Researcher: The target is a DNA binding domain-containing protein of the excisionase family from Tsukamurella, possibly just one domain of it, and the binder is a nanobody.

Target sequence: MTTTQTNPSTTSDIDELRSRAAISIPRAGEILGISRANAYSLADRGELPSIALGGRRLVPTAALRAMLGVEA

Starting nanobody: EVQLVESGGGVVQPGGSLRLSCAASGSTISGKLMAWYRQAPGKQRELVALIGIDDNTKSADSVKGRFTISRVNAKDTVYLQMNSLRPEDTALYYCYMNEILSRDNPGYWGQGTLVTVSS

This is the structural model for those sequences.
Amino acid sequence: MTTTQTNPSTTSDIDELRSRAAISIPRAGEILGISRANAYSLADRGELPSIALGGRRLVPTAALRAMLGVEA
Amino acid sequence: EVQLVESGGGVVQPGGSLRLSCAASGSTISGKLMAWYRQAPGKQRELVALIGIDDNTKSADSVKGRFTISRVNAKDTVYLQMNSLRPEDTALYYCYMNEILSRDNPGYWGQGTLVTVSS
């Protein structure tokens, strides 16, 4: 399957947050409109919630919806 | 107390332009996530555009290329420039702010400004 990742919109971002339980820290940063470096910094400080799964840190999508003001 | 006050709404013909403003008081907007939402009658509230703390912007597919979010931190004001307006853009437009650099990440909403696009 060919994947096109250019210019994701808030429409597709919200769809992703509703369909997935958790996403990567860089992806969370893209959705919040912040740099990759800032996304990792927020995660390290506990300001961007993250969980450990299989050796990865992931951001729960429920937390991102709350930060954005998207209804549950 | 933190307040967000939207202004600039009104009635405009299709193809027209409006600029919405959102003035913050009781807090600065520097270091905050800022966004515009809209809600049309009988519909769910929709995220229209956001601007993050690094000034990266994103917008909904429905408004991409027509609406531009911007901010002026020195004025504690966020703007939404709306061009090529269509009847389906008719909605109550809300300003939203989130304390993204806080562990609690509290969010704040304005009361809204009405935009009506009709001929």

What is the site like?

Modeller: It combines helix and loop residues. The target offers hydrophobic side chains such as L32, I34, M67 and L68, alongside polar ones such as T10, D13, S35 and E47. Numbering is sequential along each chain, not an antibody scheme. Structures and outcomes alike come from computation, not from experiment.

Researcher: The first step makes two replacements in the binder: G to V at position 52 in CDR2 and S to P at position 102 in CDR3. What happens?

Modeller: The variant is a far poorer predicted binder, with no reliable placement on the target. G52 originally brushes target L32 and G33, and S102 brushes target E47. Valine may crowd its surroundings, or proline may distort the loop, but their effects cannot be separated. The starting design remains the baseline, the best so far, on which the next step builds.

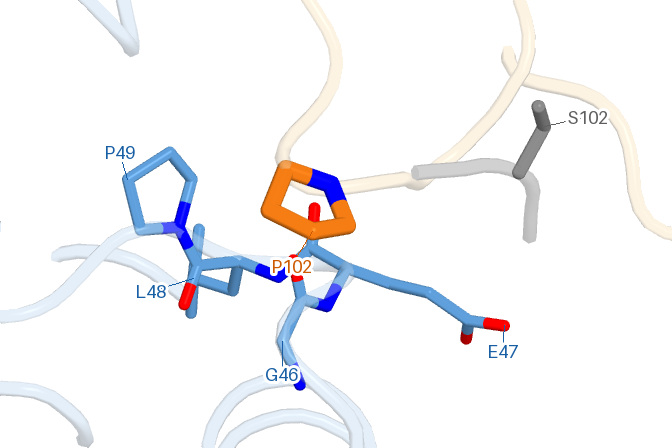
S to P at position 102, overlaid on the earlier pose near target G46, E47, L48 and P49, with the old side chain gray, the new one orange and target residues blue. In every panel, a dashed line is a polar contact in that particular model; the text goes by what most predictions agree on, which may be fewer bonds.

Researcher: What about D to N at position 54 with D to G at position 55, both in CDR2?

Modeller: That pair gives a much poorer predicted binder. D54 rests against target I34 and hydrogen bonds to S35 and N38, whereas asparagine only grazes the area. The charged carboxylate may be the better hydrogen bond acceptor here. Position 55 has no lasting contact either way, though glycine could loosen the loop.

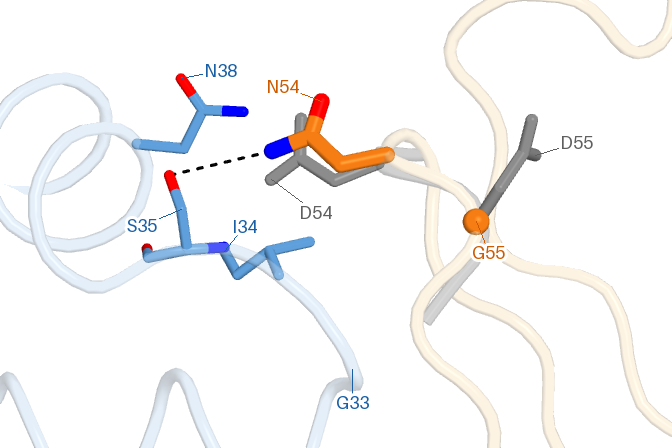
D to N at position 54 and D to G at position 55, with target G33, I34, S35 and N38.

Researcher: And S to T at position 102 alone?

Modeller: Predicted binding is essentially unchanged, so the baseline stays. Both small hydroxyl side chains just skim target E47. Elsewhere, binder L33 gains contact with target L68, while binder S59 loses a hydrogen bond to target T10.

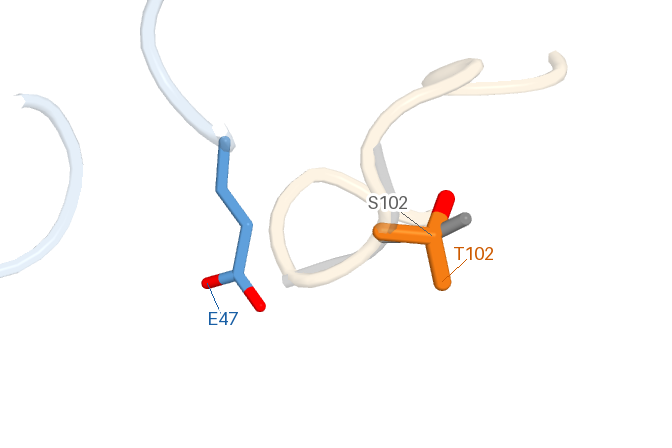
S to T at position 102, beside target E47.

Researcher: How does K to I at position 58 in CDR2 fare with N to L at position 98 in CDR3?

Modeller: It is a far poorer predicted binder, and no dependable pose emerges. In the baseline, K58 forms a salt bridge with target D13 and a hydrogen bond to the E30 backbone, while N98 hydrogen bonds to the backbone of target M67. Neither hydrocarbon side chain can make such bonds, but this step cannot apportion the loss.

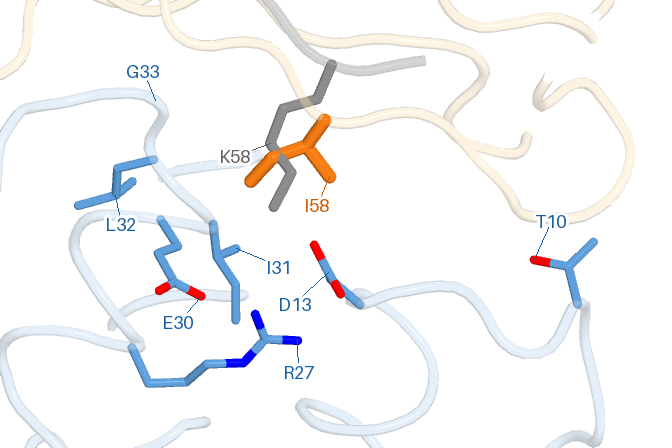
K to I at position 58, with target T10, D13, R27 and E30.

Researcher: What comes of N to H at position 105 in CDR3?

Modeller: A better predicted binder, which becomes the baseline. Histidine keeps the hydrogen bond to the backbone of target E47 and the packing against M67, and it also reaches P49. Its ring plausibly adds a flat surface against the proline while still supplying a polar nitrogen.

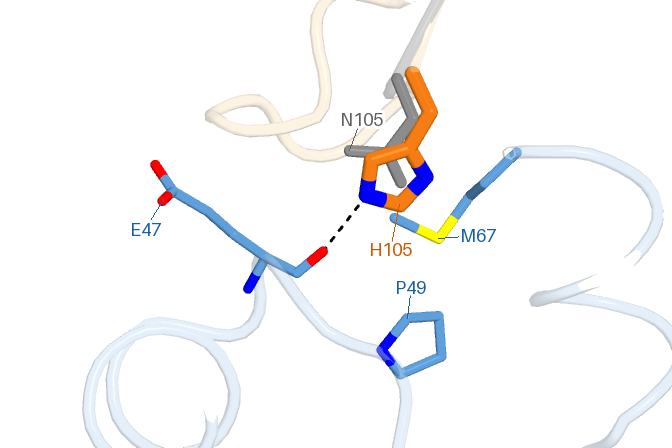
N to H at position 105, with target E47, P49 and M67.

Researcher: Take D to N at position 54, N to D at position 98 and, also in CDR3, L to F at position 101.

Modeller: Together they make a much poorer predicted binder, without a trustworthy pose. The step alters D54's hydrogen bonding group and enlarges the side chain beside target L42. Aspartate at 98 also lacks the amide hydrogens that asparagine probably offers to the target backbone. Any of these could contribute.

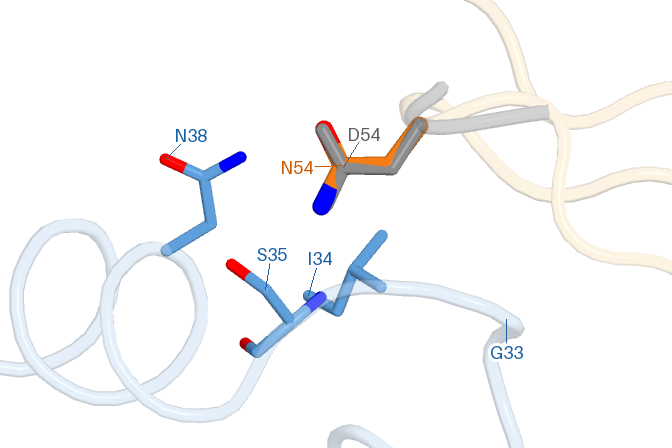
D to N at position 54, overlaid on the earlier pose near target G33, I34, S35 and N38.

Researcher: What does N to Y at position 98 do by itself?

Modeller: The design is a poorer predicted binder. Tyrosine still lies against target M67 but loses the backbone hydrogen bond. Binder L101 also leaves target L42, and H105 loses its bond to target E47 and its contact with P49. The large ring seems to displace neighbouring parts of CDR3.

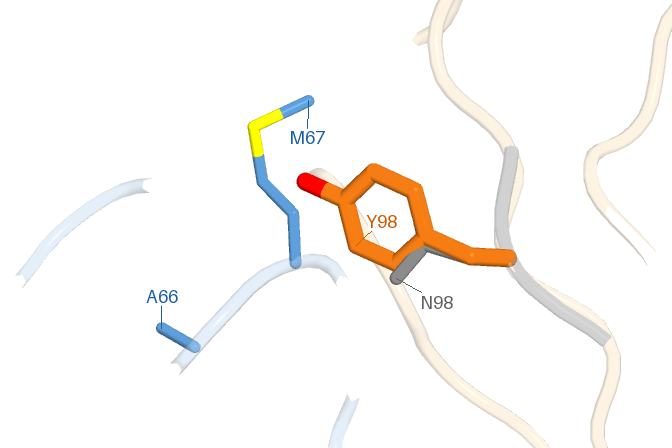
N to Y at position 98, with target A66 and M67.

Researcher: And L to G at position 50, in CDR2?

Modeller: This too is a poorer predicted binder. Leucine sits against target T10, which glycine hardly reaches. Binder Y37 and I53 gain contacts with target G69 and G33 respectively, but hydrogen bonds from D54 to target S35 and from R103 to target R45 are lost. Removing the side chain may leave a gap that shifts the interface.

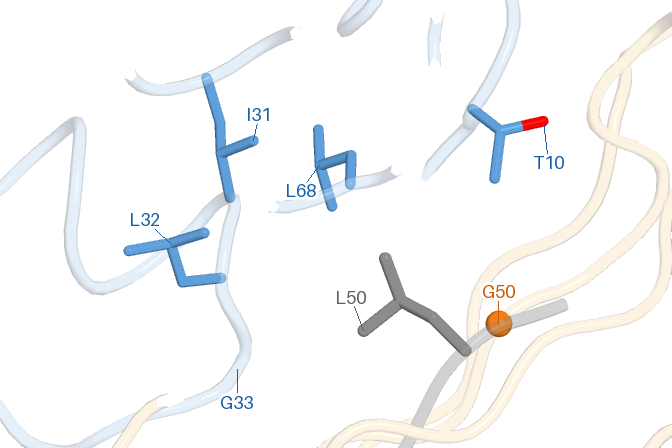
L to G at position 50, with target T10, I31, L32 and L68.

Researcher: How about S to T at position 59 in CDR2, plus Y to R at position 96 in CDR3?

Modeller: The result is a poorer predicted binder. Position 59 keeps its backbone hydrogen bond to target T10. Arginine at 96 still lies along target L68 and G69, but it trades a hydrogen bond to the G69 backbone for one to A66 and no longer packs against M67. Losing the aromatic ring is a plausible cause, though it is not isolated.

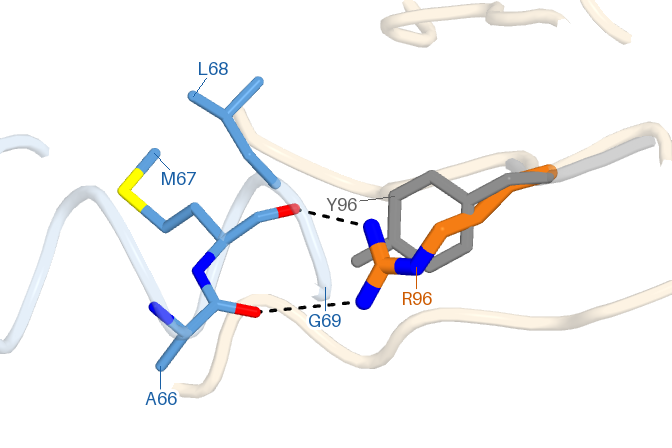
Y to R at position 96, with target A66, M67, L68 and G69.

Researcher: The next step combines L to F at position 50, D to Q at position 54 and R to S at position 103 in CDR3.

Modeller: That is a far poorer predicted binder. Phenylalanine adds contact with target L32. Glutamine keeps the bond to the backbone of target S35 but loses I34 and the bonds to the S35 and N38 side chains. Serine, much shorter than arginine, gives up the target's R45 backbone and G46, and binder H105 shifts from target P49 toward E47. The losses apparently outweigh the added packing.

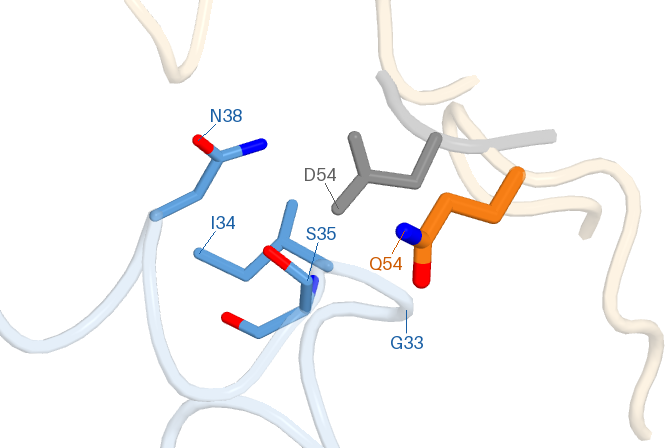
D to Q at position 54, with target G33, I34, S35 and N38.

Researcher: What happens with K to E at position 58?

Modeller: It yields a much poorer predicted binder that cannot be placed with confidence. Lysine pairs with target D13, despite the positive R27 nearby. Glutamate would put a negative charge near D13 and E30, so repulsion is a reasonable inference.

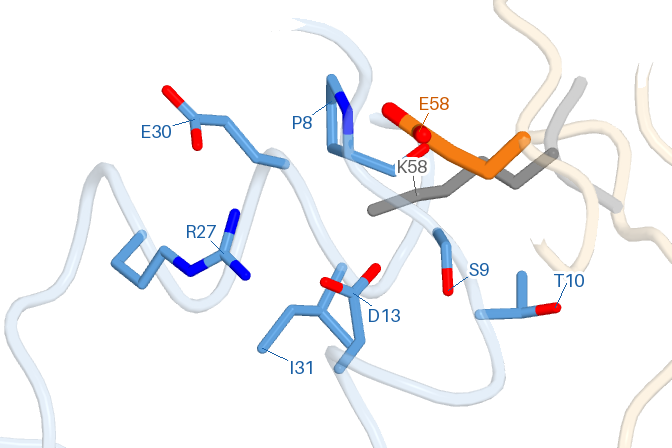
K to E at position 58, with target P8, D13, R27 and E30.

Researcher: And N to R at position 98?

Modeller: Arginine makes a poorer predicted binder. It still touches target M67, but its hydrogen bond moves to the A66 backbone. Binder Y96 loses its packing against M67, and R103 and H105 lose their bonds to the target backbone, although R103 gains contact with target P49. As with tyrosine, extra bulk appears to unsettle the loop.

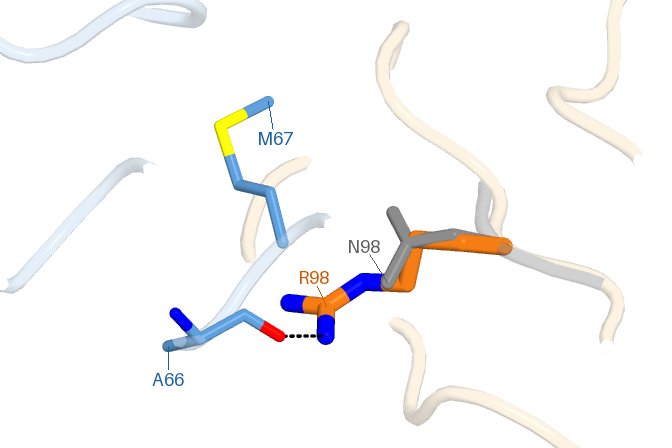
N to R at position 98, with target A66 and M67.

Researcher: What about K to V at position 58?

Modeller: As a predicted binder it is on a par with the baseline, and it is not carried forward. Valine gives up the salt bridge and hydrogen bond and nestles against target P8, S9 and T10, while binder L50 loses contact with T10. The salt bridge thus looks dispensable, perhaps because packing compensates. Losing lysine alone therefore seems insufficient to explain the glutamate and isoleucine steps.

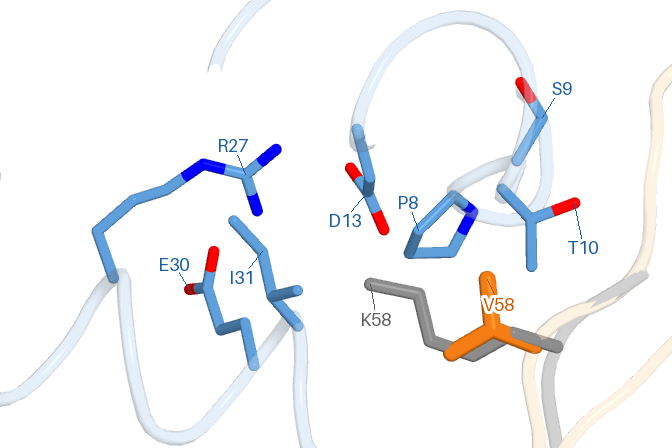
K to V at position 58, with target P8, S9, T10 and D13.

Researcher: How do L to S at position 101 and G to S at position 107, both in CDR3, turn out?

Modeller: They give a better predicted binder, and both join the baseline. Leucine rests against target L42, whereas S101 only brushes L42 and E47. Position 107 has no persistent contact before or after. The contacts do not explain the gain, and neither replacement can be credited alone.

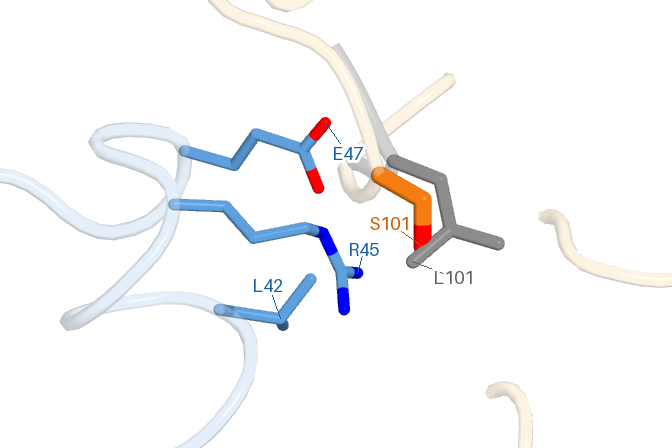
L to S at position 101, with target L42, R45 and E47.

Researcher: Then L to Y at position 50 with S to D at position 101?

Modeller: The variant is a far poorer predicted binder. Tyrosine keeps target T10, adds I31, L32 and L68, and hydrogen bonds to the I31 backbone, but binder D61 loses its hold on target T11. Aspartate, like serine, only skims target L42 and E47. The ring may wedge the surfaces apart, or the new charge may repel E47. More contacts at one position need not improve the whole interface.

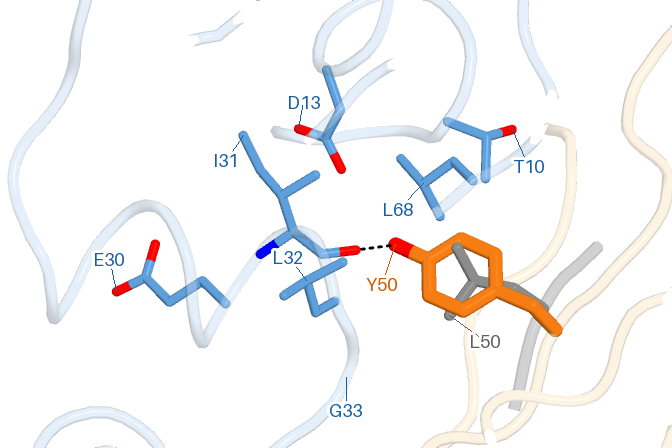
L to Y at position 50, with target T10, I31, L32 and L68.

Researcher: What does N to P at position 98 give?

Modeller: A much poorer predicted binder, with no convincing pose. Proline cannot reproduce asparagine's hydrogen bond to the backbone of target M67. It also removes a backbone NH and restricts the chain, which could misshape CDR3.

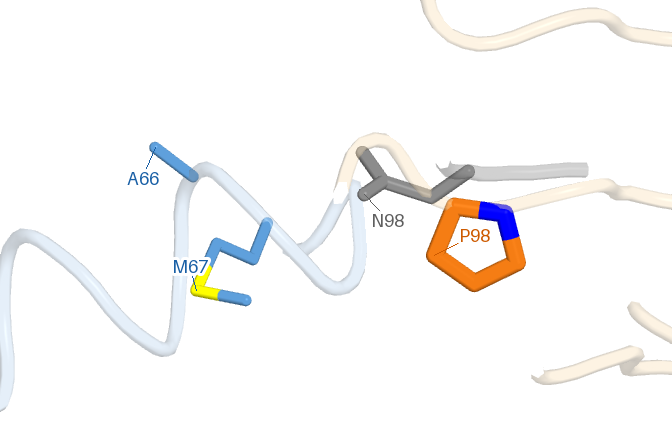
N to P at position 98, with target A66 and M67.

Researcher: And G to D at position 31 in CDR1, with S to T at position 102 and D to R at position 104 in CDR3?

Modeller: This is a better predicted binder, and all three are kept. Positions 31 and 104 make no lasting contact before or after, and 102 still just grazes target E47, so the contacts leave the gain unexplained. A more positive CDR3 might suit E47 at a distance. Threonine alone makes little difference on the starting design, but no replacement is isolated on this baseline.

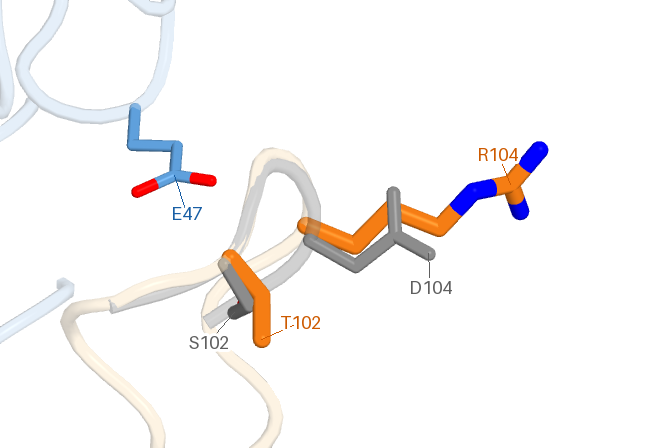
S to T at position 102 and D to R at position 104, with target E47.

Researcher: Which design is best overall?

Modeller: The one from that step: EVQLVESGGGVVQPGGSLRLSCAASGSTISDKLMAWYRQAPGKQRELVALIGIDDNTKSADSVKGRFTISRVNAKDTVYLQMNSLRPEDTALYYCYMNEISTRRHPSYWGQGTLVTVSS

It is a far better predicted binder than the start, with a confidently modelled interface. It carries G to D at position 31, L to S at position 101, S to T at position 102, D to R at position 104, N to H at position 105 and G to S at position 107.

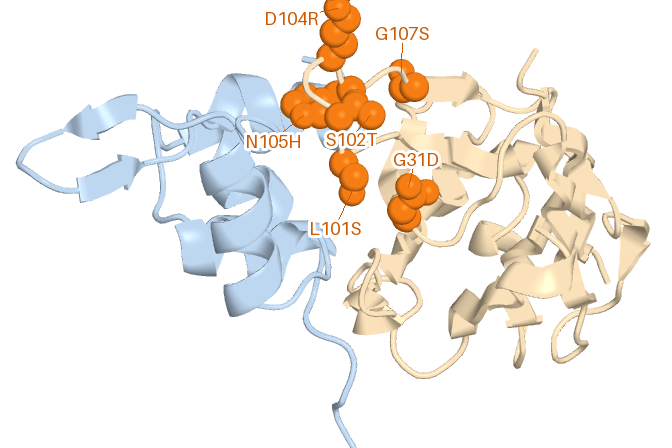
The final complex, with the target pale blue, the binder pale orange and side chains that differ from the start as orange spheres.

Researcher: So what does this target want from a binder?

Modeller: The predictions favor a CDR3 that packs around target M67 while hydrogen bonding to the target backbone. That means aromatic Y96, a compact amide at 98 and histidine at 105, with R103 reaching target R45. In CDR2 they favor a medium hydrophobic residue at 50 against target T10, and aspartate at 54 facing target S35 and N38, although 54 only ever changes alongside other positions. Position 58 accepts lysine or valine. Framework residues Y37, L47, A60, D61 and W109 also make contacts, but their preferences are untested.

The predictions argue against a negative charge at 58, bulky residues or proline at 98, and glycine at 50. Aromatic rings at 50 and arginine at 96 look unfavorable too, though only from combined replacements. They favor preserving the central contacts and varying the margins, where S101 with S107, and D31 with T102 and R104, improve predicted binding as groups.